The starting design is a 91-residue minibinder that lays three β-strands across helices of its target, the PTS lactose/cellobiose transporter subunit IIA from the Terrabacteria group. All structures and effects described here are predicted, and none is measured.

Target: MENKTDINVVAMEVILNAGNGRENIDQSLEEMALFHFDKAEELLKKAEDDIVKAHIAQTKVIQGQVSGEETEYSLLFIHAQDTIMTINTELRMAQKMMPVFKALYEMNK

Starting binder: GKRITFLTAAVDDAELQVFVEEEYHDVDSKEEFLAIAEELFEELKEEAEKGWAAIMLMDGHNGPAKAFTVNDATLEDLREYVEEFWEEINQ

Predicted complex (target, then binder):
């Protein structure tokens, strides 16, 4: 069993969960544009859960590194951390767009 | 059909680069699933020699996910991984 393989597999798990979050964010924006606000909020909550899953996986690696033992360097894990950050930004932006779409709905009701 | 996420990753140790791609496929049969996975495996074998490469499969957003490391793997190893995954998601 290779330590490098273990870290890279965790990195893939992080990327996968973060990507699920992005897909839920994208769908939420589509629902907002149709003024389906209950669905849009549900999808954003699912995206938050996906991001939490990504952070949990990330923590498994970080906790091992805190022990001060030699650990394998992983470029893929660095990429995974960047992925979480970009998707967090996408979530925040989608949340900020919700009140704009609600205002548009009220104007055209 | 089943909507399967194919996450592929490759790490180039010499160039210090990573490549990641997600593909979603609506798969109607084990044969179709295997064909997609075999194509990805063949593409990744050369990349694995530069460092590391793997495939991760997931059924939907919350279904099981399994990783398969390409390094030192044979096509037979890949087929077994794919068939085990297919059986698990179709029970």
């Amino acid at each position: 069993m290779e330590n490098k393989t273990d870290i890279n597999v965790v990195a893939m798990e992080v990327i996968l969960n973060a990507g699920n979050g992005r897909e839920n964010i994208d769908q939420s924006l589509e629902e907002m544009a149709l003024f389906h606000f209950d669905k849009a909020e549900e999808l954003l909550k699912k995206a938050e859960d996906d991001i939490v899953k990504a952070h949990i996986a990330q923590t498994k690696v970080i906790q091992g590194q805190v022990s001060g033992e030699e650990t394998e360097y992983s470029l893929l894990f660095i990429h995974a951390q960047d992925t979480i950050m970009t998707i967090n930004t996408e979530l925040r932006m989608a949340q900020k767009m919700m009140p704009v779409f609600k205002a548009l709905y009220e104007m055209n009701k | 059909g089943k909507r399967i996420t194919f996450l592929t990753a490759a790490v180039d140790d010499a160039e210090l680069q990573v490549f990641v791609e997600e593909e979603y496929h609506d798969v109607d049969s084990k044969e179709e699933f295997l064909a997609i996975a075999e194509e990805l495996f063949e593409e990744l074998k050369e990349e694995a020699e530069k460092g590391w490469a793997a495939i991760m499969l997931m059924d939907g957003h919350n279904g099981p996910a399994k990783a398969f490391t390409v390094n030192d793997a044979t096509l037979e190893d890949l087929r077994e991984y794919v068939e085990e995954f297919w059986e698990e998601i179709n029970q």

The binder's Leu7, Ala9, Trp52, Ala54 and Met56 gather around target Met12, while its Val11, Leu16 and Val18 rest on target Leu75. Toward the edges, binder Arg3 and His61 meet target Glu23, and binder Asp13 pairs with target Lys4. Each step alters the baseline, the best design so far.

## Step 1: E22R

Binder Glu22, on the second strand, only grazes target Ile15, Leu16 and Gly19. With arginine here, the design is predicted to bind more tightly and becomes the baseline. Arg22 lies against target Gly19 and Asn20, hydrogen-bonds to Asn20 and the Leu16 backbone, and forms a salt bridge with Glu23. A long, positive side chain probably suits this acidic edge better than a negative one.

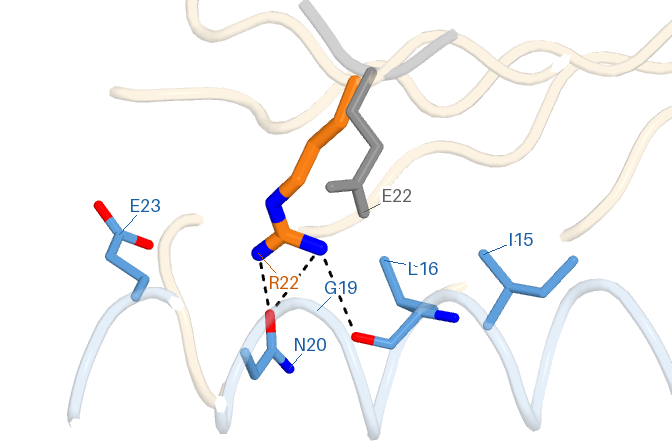
E22R, with the old side chain gray, the new one orange, and target Ile15, Leu16, Gly19, Asn20 and Glu23 blue. In every panel, a dashed line is a polar contact in that particular model; the discussion ignores those that don't recur across predictions.

## Step 2: L7F

On the first strand, binder Leu7 sits against target Met12, Ile15 and Leu16. The calculation disfavors phenylalanine, so leucine stays. The ring touches the same three residues, leaving the result unexplained, though its shape may fit less well.

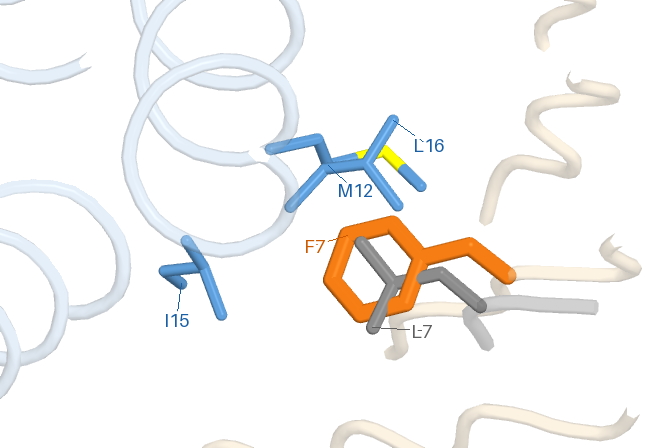
L7F beside target Met12, Ile15 and Leu16.

## Step 3: L16Y

The binder's Leu16 rests on target Leu75. Tyrosine is predicted to be tolerated, with no clear gain, and is not kept. It makes the same contact, suggesting room for a larger side chain but little to gain from it.

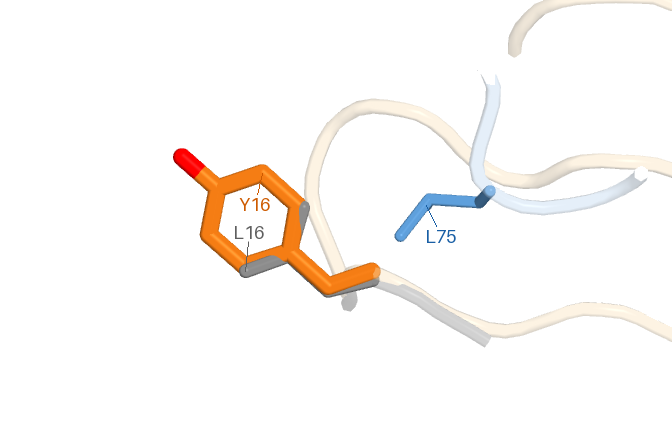
L16Y beside target Leu75.

## Step 4: R22K

Binder Arg22 engages target Leu16, Gly19, Asn20 and Glu23. The lysine variant is predicted to bind more weakly and is set aside. It retains the Asn20 hydrogen bond and the salt bridge, but loses the backbone bond and the packing. Arginine's broad guanidinium group apparently supplies more than charge.

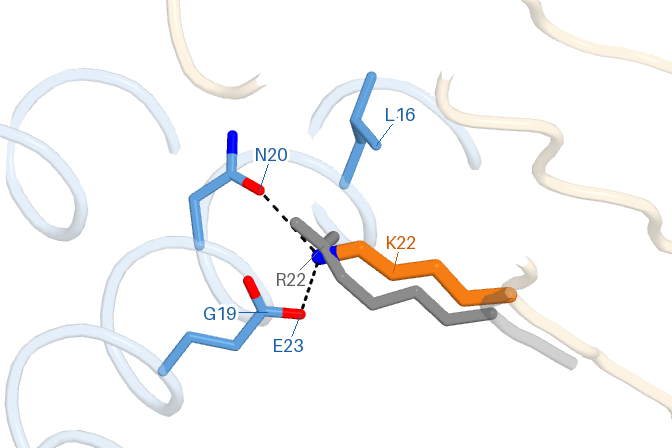
R22K with target Leu16, Gly19, Asn20 and Glu23.

## Step 5: Y24R

Binder Tyr24 leans on target Glu23 and hydrogen-bonds to it. Arginine leaves predicted binding about the same, and the baseline stands. Arg24 forms a salt bridge with Glu23, and binder Asn62 gains a hydrogen bond to target Lys53. The old and new contacts may be of similar worth.

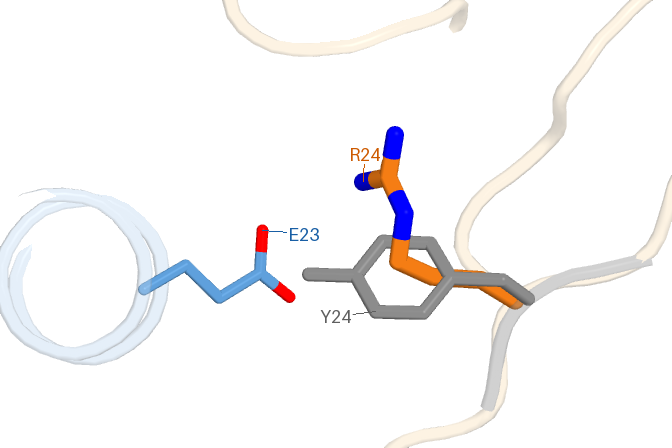
Y24R beside target Glu23.

## Step 6: Y24K/A54G

Binder Tyr24 contacts target Glu23, while Ala54, on the binder's third strand, touches target Met12. The pair of changes is favored by the calculation, and both are carried forward. Lys24 makes a salt bridge with Glu23, and Gly54 hardly reaches Met12. Binder His61 gains hydrogen bonds to target Asn24 and Asp50, as does binder Asn62 to target Lys53, while binder Asp13 loses its salt bridge. Neither change is tested alone, so the credit cannot be assigned.

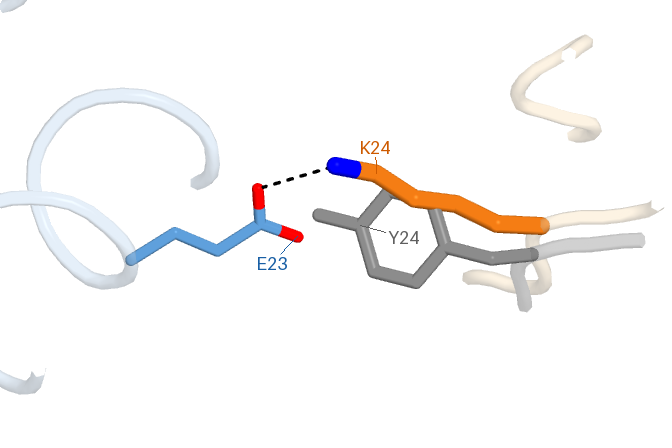
Y24K beside target Glu23.

## Step 7: A9E

Binder Ala9 nestles against target Met12 and Leu76. Glutamate is predicted to be severely damaging and is dropped. It touches the same pair, but among other rearrangements binder Leu7 loses target Met12. The likely cost is forcing a larger, charged group into a hydrophobic patch.

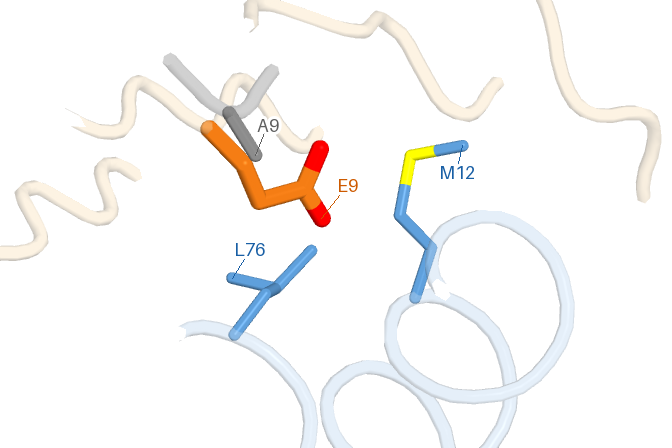
A9E with target Met12 and Leu76.

## Step 8: M58N

Binder Met58, on the third strand, contacts target Leu16. Asparagine is predicted to be advantageous and joins the baseline. It keeps that contact and adds a hydrogen bond to target Asn20, which binder His61 releases. Nearby packing adjusts too, with binder Lys66 reaching target Val9 and binder Ala67 reaching target Met12. A short amide plausibly suits this border between nonpolar and polar surface.

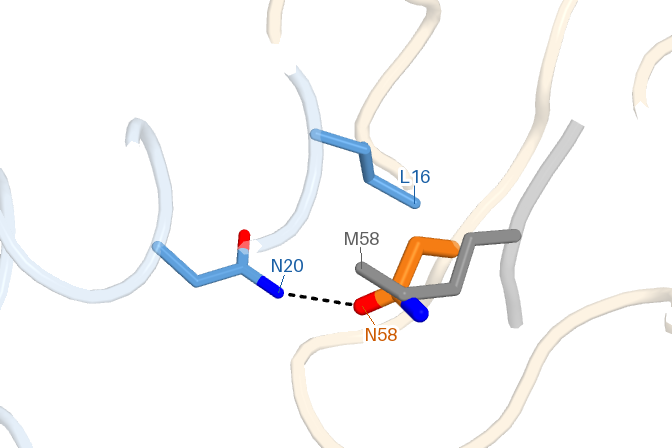
M58N with target Leu16 and Asn20.

## Step 9: M56K/A67V

Binder Met56 spans target Met12, Glu13 and Leu16, and Ala67, in a binder loop, touches target Val9 and Met12. The calculation disfavors the combination, and neither change is kept. Lys56 pairs with Glu13 but gives up Met12, Val67 extends to Glu13, and binder Asn58 loses its hydrogen bond. Lost packing may outweigh the new salt bridge, though either change could be responsible.

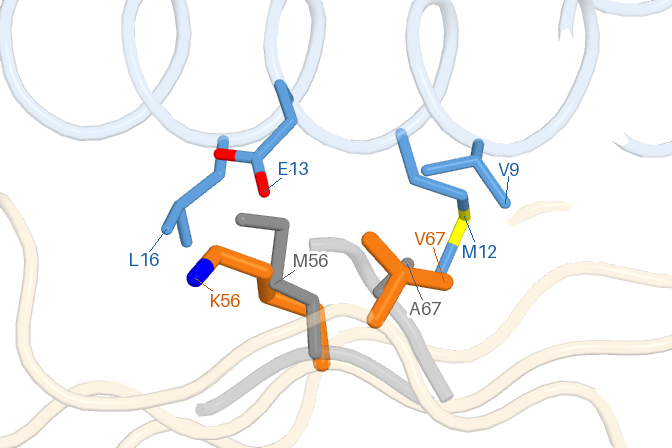
M56K/A67V with target Val9, Met12, Glu13 and Leu16.

## Step 10: I55Y

Binder Ile55 makes only glancing contact with target Met12. With tyrosine, the design is predicted to bind more weakly, so isoleucine remains. Tyr55 is no more engaged, and binder Lys24 stops packing against target Glu23. These contacts explain little. Since strand side chains alternate faces, position 55 probably points into the binder's core, where a bulky ring could disturb the sheet.

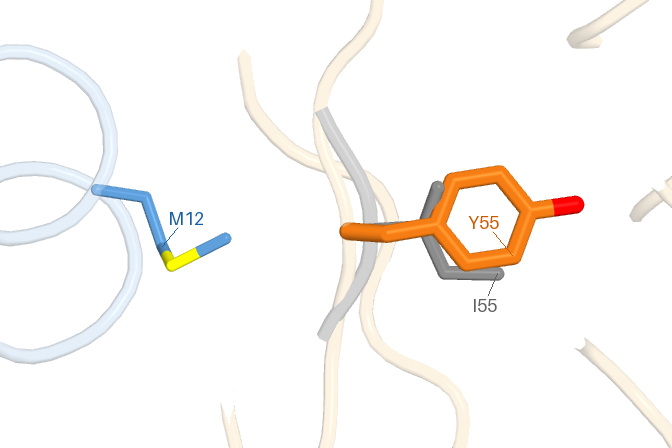
I55Y near target Met12.

## Step 11: R22M

Binder Arg22 makes polar bonds to target Asn20, Glu23 and the Leu16 backbone. Methionine is predicted to be damaging and is not adopted. It lies against target Leu16 and Gly19 but forms none of those bonds. Binder Lys24 picks up a hydrogen bond to Asn20, which seems insufficient compensation.

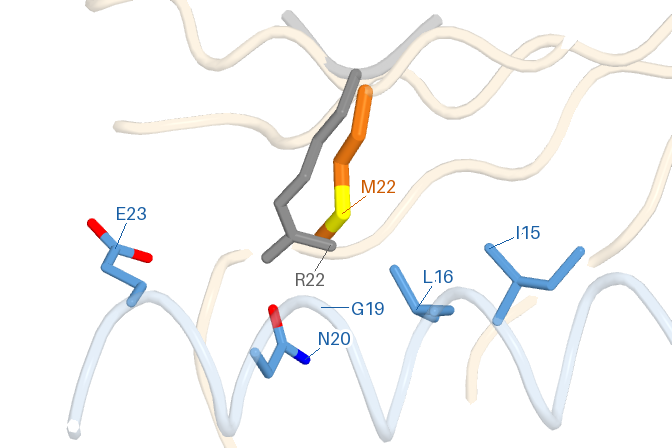
R22M with target Ile15, Leu16, Gly19, Asn20 and Glu23.

## Step 12: T5I

The binder's Thr5, on the first strand, just brushes target Leu16. Isoleucine is disfavored by the calculation, leaving the baseline unchanged. It finds no lasting contact, and binder Leu7 loses all its packing partners while binder Phe6, Thr8 and Ala10 come to touch the target. This suggests that the strand sits differently, at Leu7's expense.

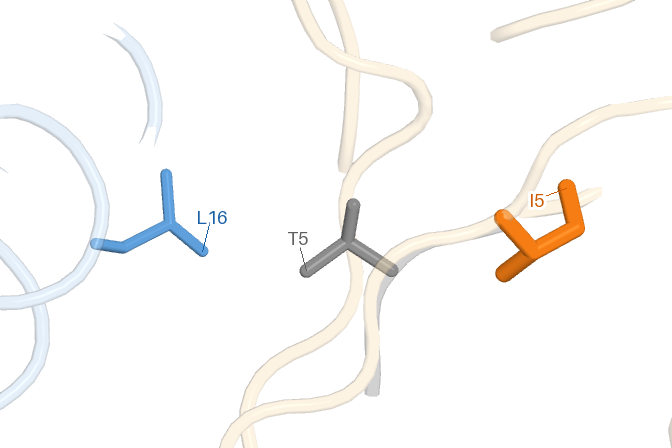
T5I near target Leu16.

## Step 13: W52L

Binder Trp52, on the third strand, covers target Thr5, Asn8, Met12 and Leu76. The leucine variant is predicted to bind far more weakly and is discarded. Leu52 retains only Asn8 and Met12, the binder shifts, and its Leu7 and Ala9 lose contacts. The wide indole ring probably steadies the whole sheet on the target.

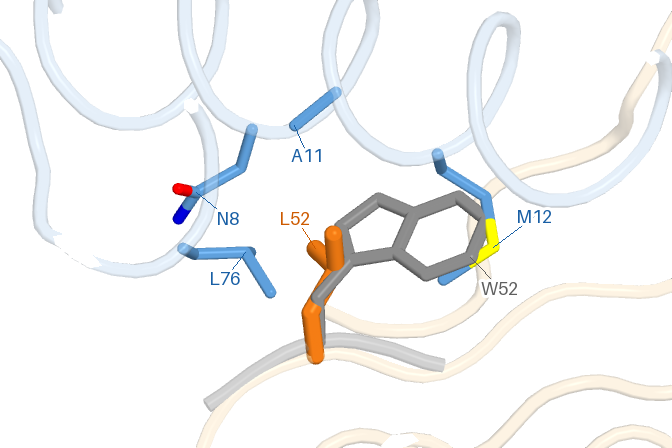
W52L, with the old binder laid onto the new pose, beside target Asn8, Ala11, Met12 and Leu76.

## Step 14: W52N/K66I

Binder Trp52 bridges target Thr5, Asn8, Met12 and Leu76, and binder Lys66 rests on target Val9. The calculation strongly disfavors the pair, so both old residues stay. Asn52 scarcely reaches Asn8, Ile66 has no stable partner, and the binder again moves. Given step 13, losing the indole is the likelier cause, although K66I may contribute.

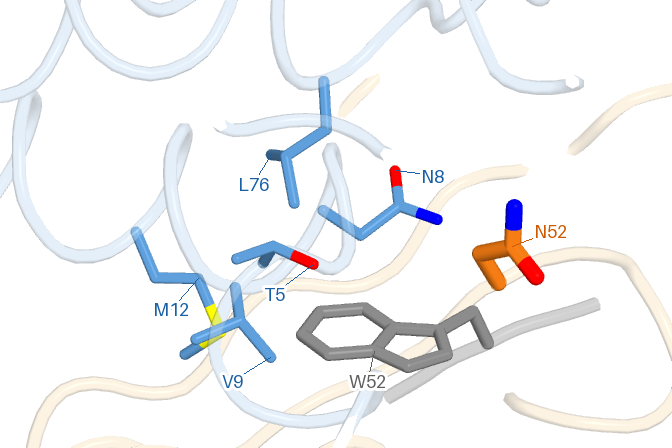
W52N with target Thr5, Asn8, Val9, Met12 and Leu76.

## Step 15: I55E

Binder Ile55 is only marginally in touch with target Met12. Glutamate is predicted to be highly damaging and is rejected. It holds no target contact, the binder repositions, and binder Arg22 and Asn58 each lose a contact with target Asn20. As with tyrosine, the effect looks indirect: a charge in the binder's core could distort the sheet.

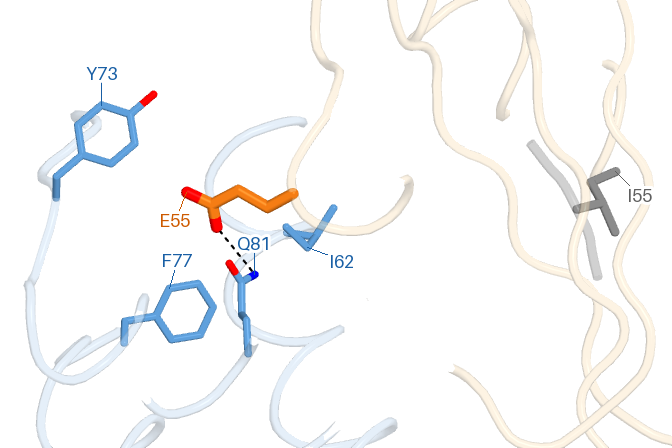
I55E, with the old binder laid onto the new pose, and target Ile62, Tyr73, Phe77 and Gln81.

## Step 16: L16Y/R22H

Binder Leu16 touches target Leu75, and binder Arg22 engages target Leu16, Gly19, Asn20 and Glu23. This variant is predicted to bind more weakly and is not retained. Tyr16 keeps Leu75, but His22 merely skims target Ile15 and Gly19. Because L16Y alone is tolerated in step 3, the shorter histidine probably accounts for the loss.

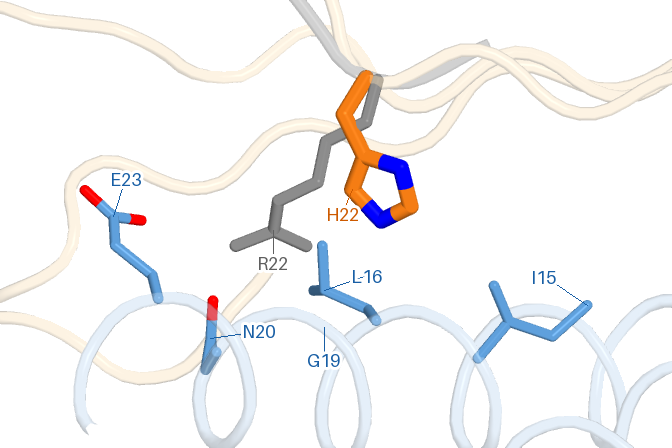
R22H with target Ile15, Leu16, Gly19, Asn20 and Glu23.

## The resulting design

The best design carries E22R/Y24K/A54G/M58N. It is predicted to bind much more tightly than the start, and its interface is modelled with confidence.

Final binder: GKRITFLTAAVDDAELQVFVEREKHDVDSKEEFLAIAEELFEELKEEAEKGWAGIMLNDGHNGPAKAFTVNDATLEDLREYVEEFWEEINQ

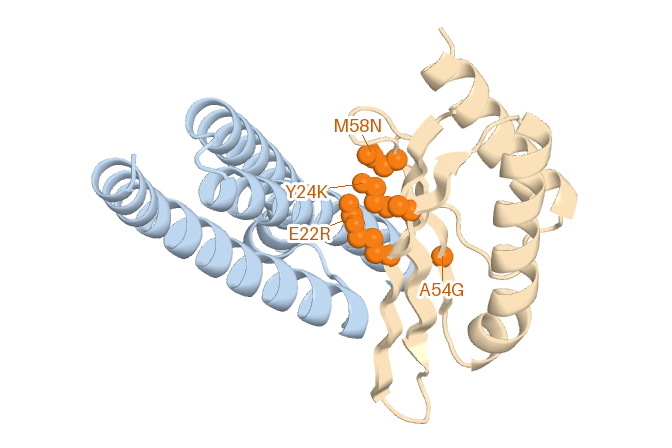
The final complex, with the target pale blue, the binder pale orange and side chains that differ from the start as orange spheres.

## What this target wants

The predictions favor a nonpolar sheet face over target Met12, Ile15, Leu16, Leu75 and Leu76. On the binder, that means a broad tryptophan at 52, a small alanine at 9 and leucine rather than phenylalanine at 7. Val18, Val20 and Met56 complete this face, and position 16 accepts leucine or tyrosine.

Beside target Asn20 and Glu23, they favor polar partners: arginine at binder position 22, ahead of glutamate, lysine, methionine and probably histidine, and asparagine at 58. Binder Lys24 and Gly54 are supported only as a pair.

The calculations argue against shrinking binder Trp52, placing glutamate at 9, or putting tyrosine or glutamate at 55 or isoleucine at 5. Those last two positions hardly meet the target, but appear to keep the contacting strands in place.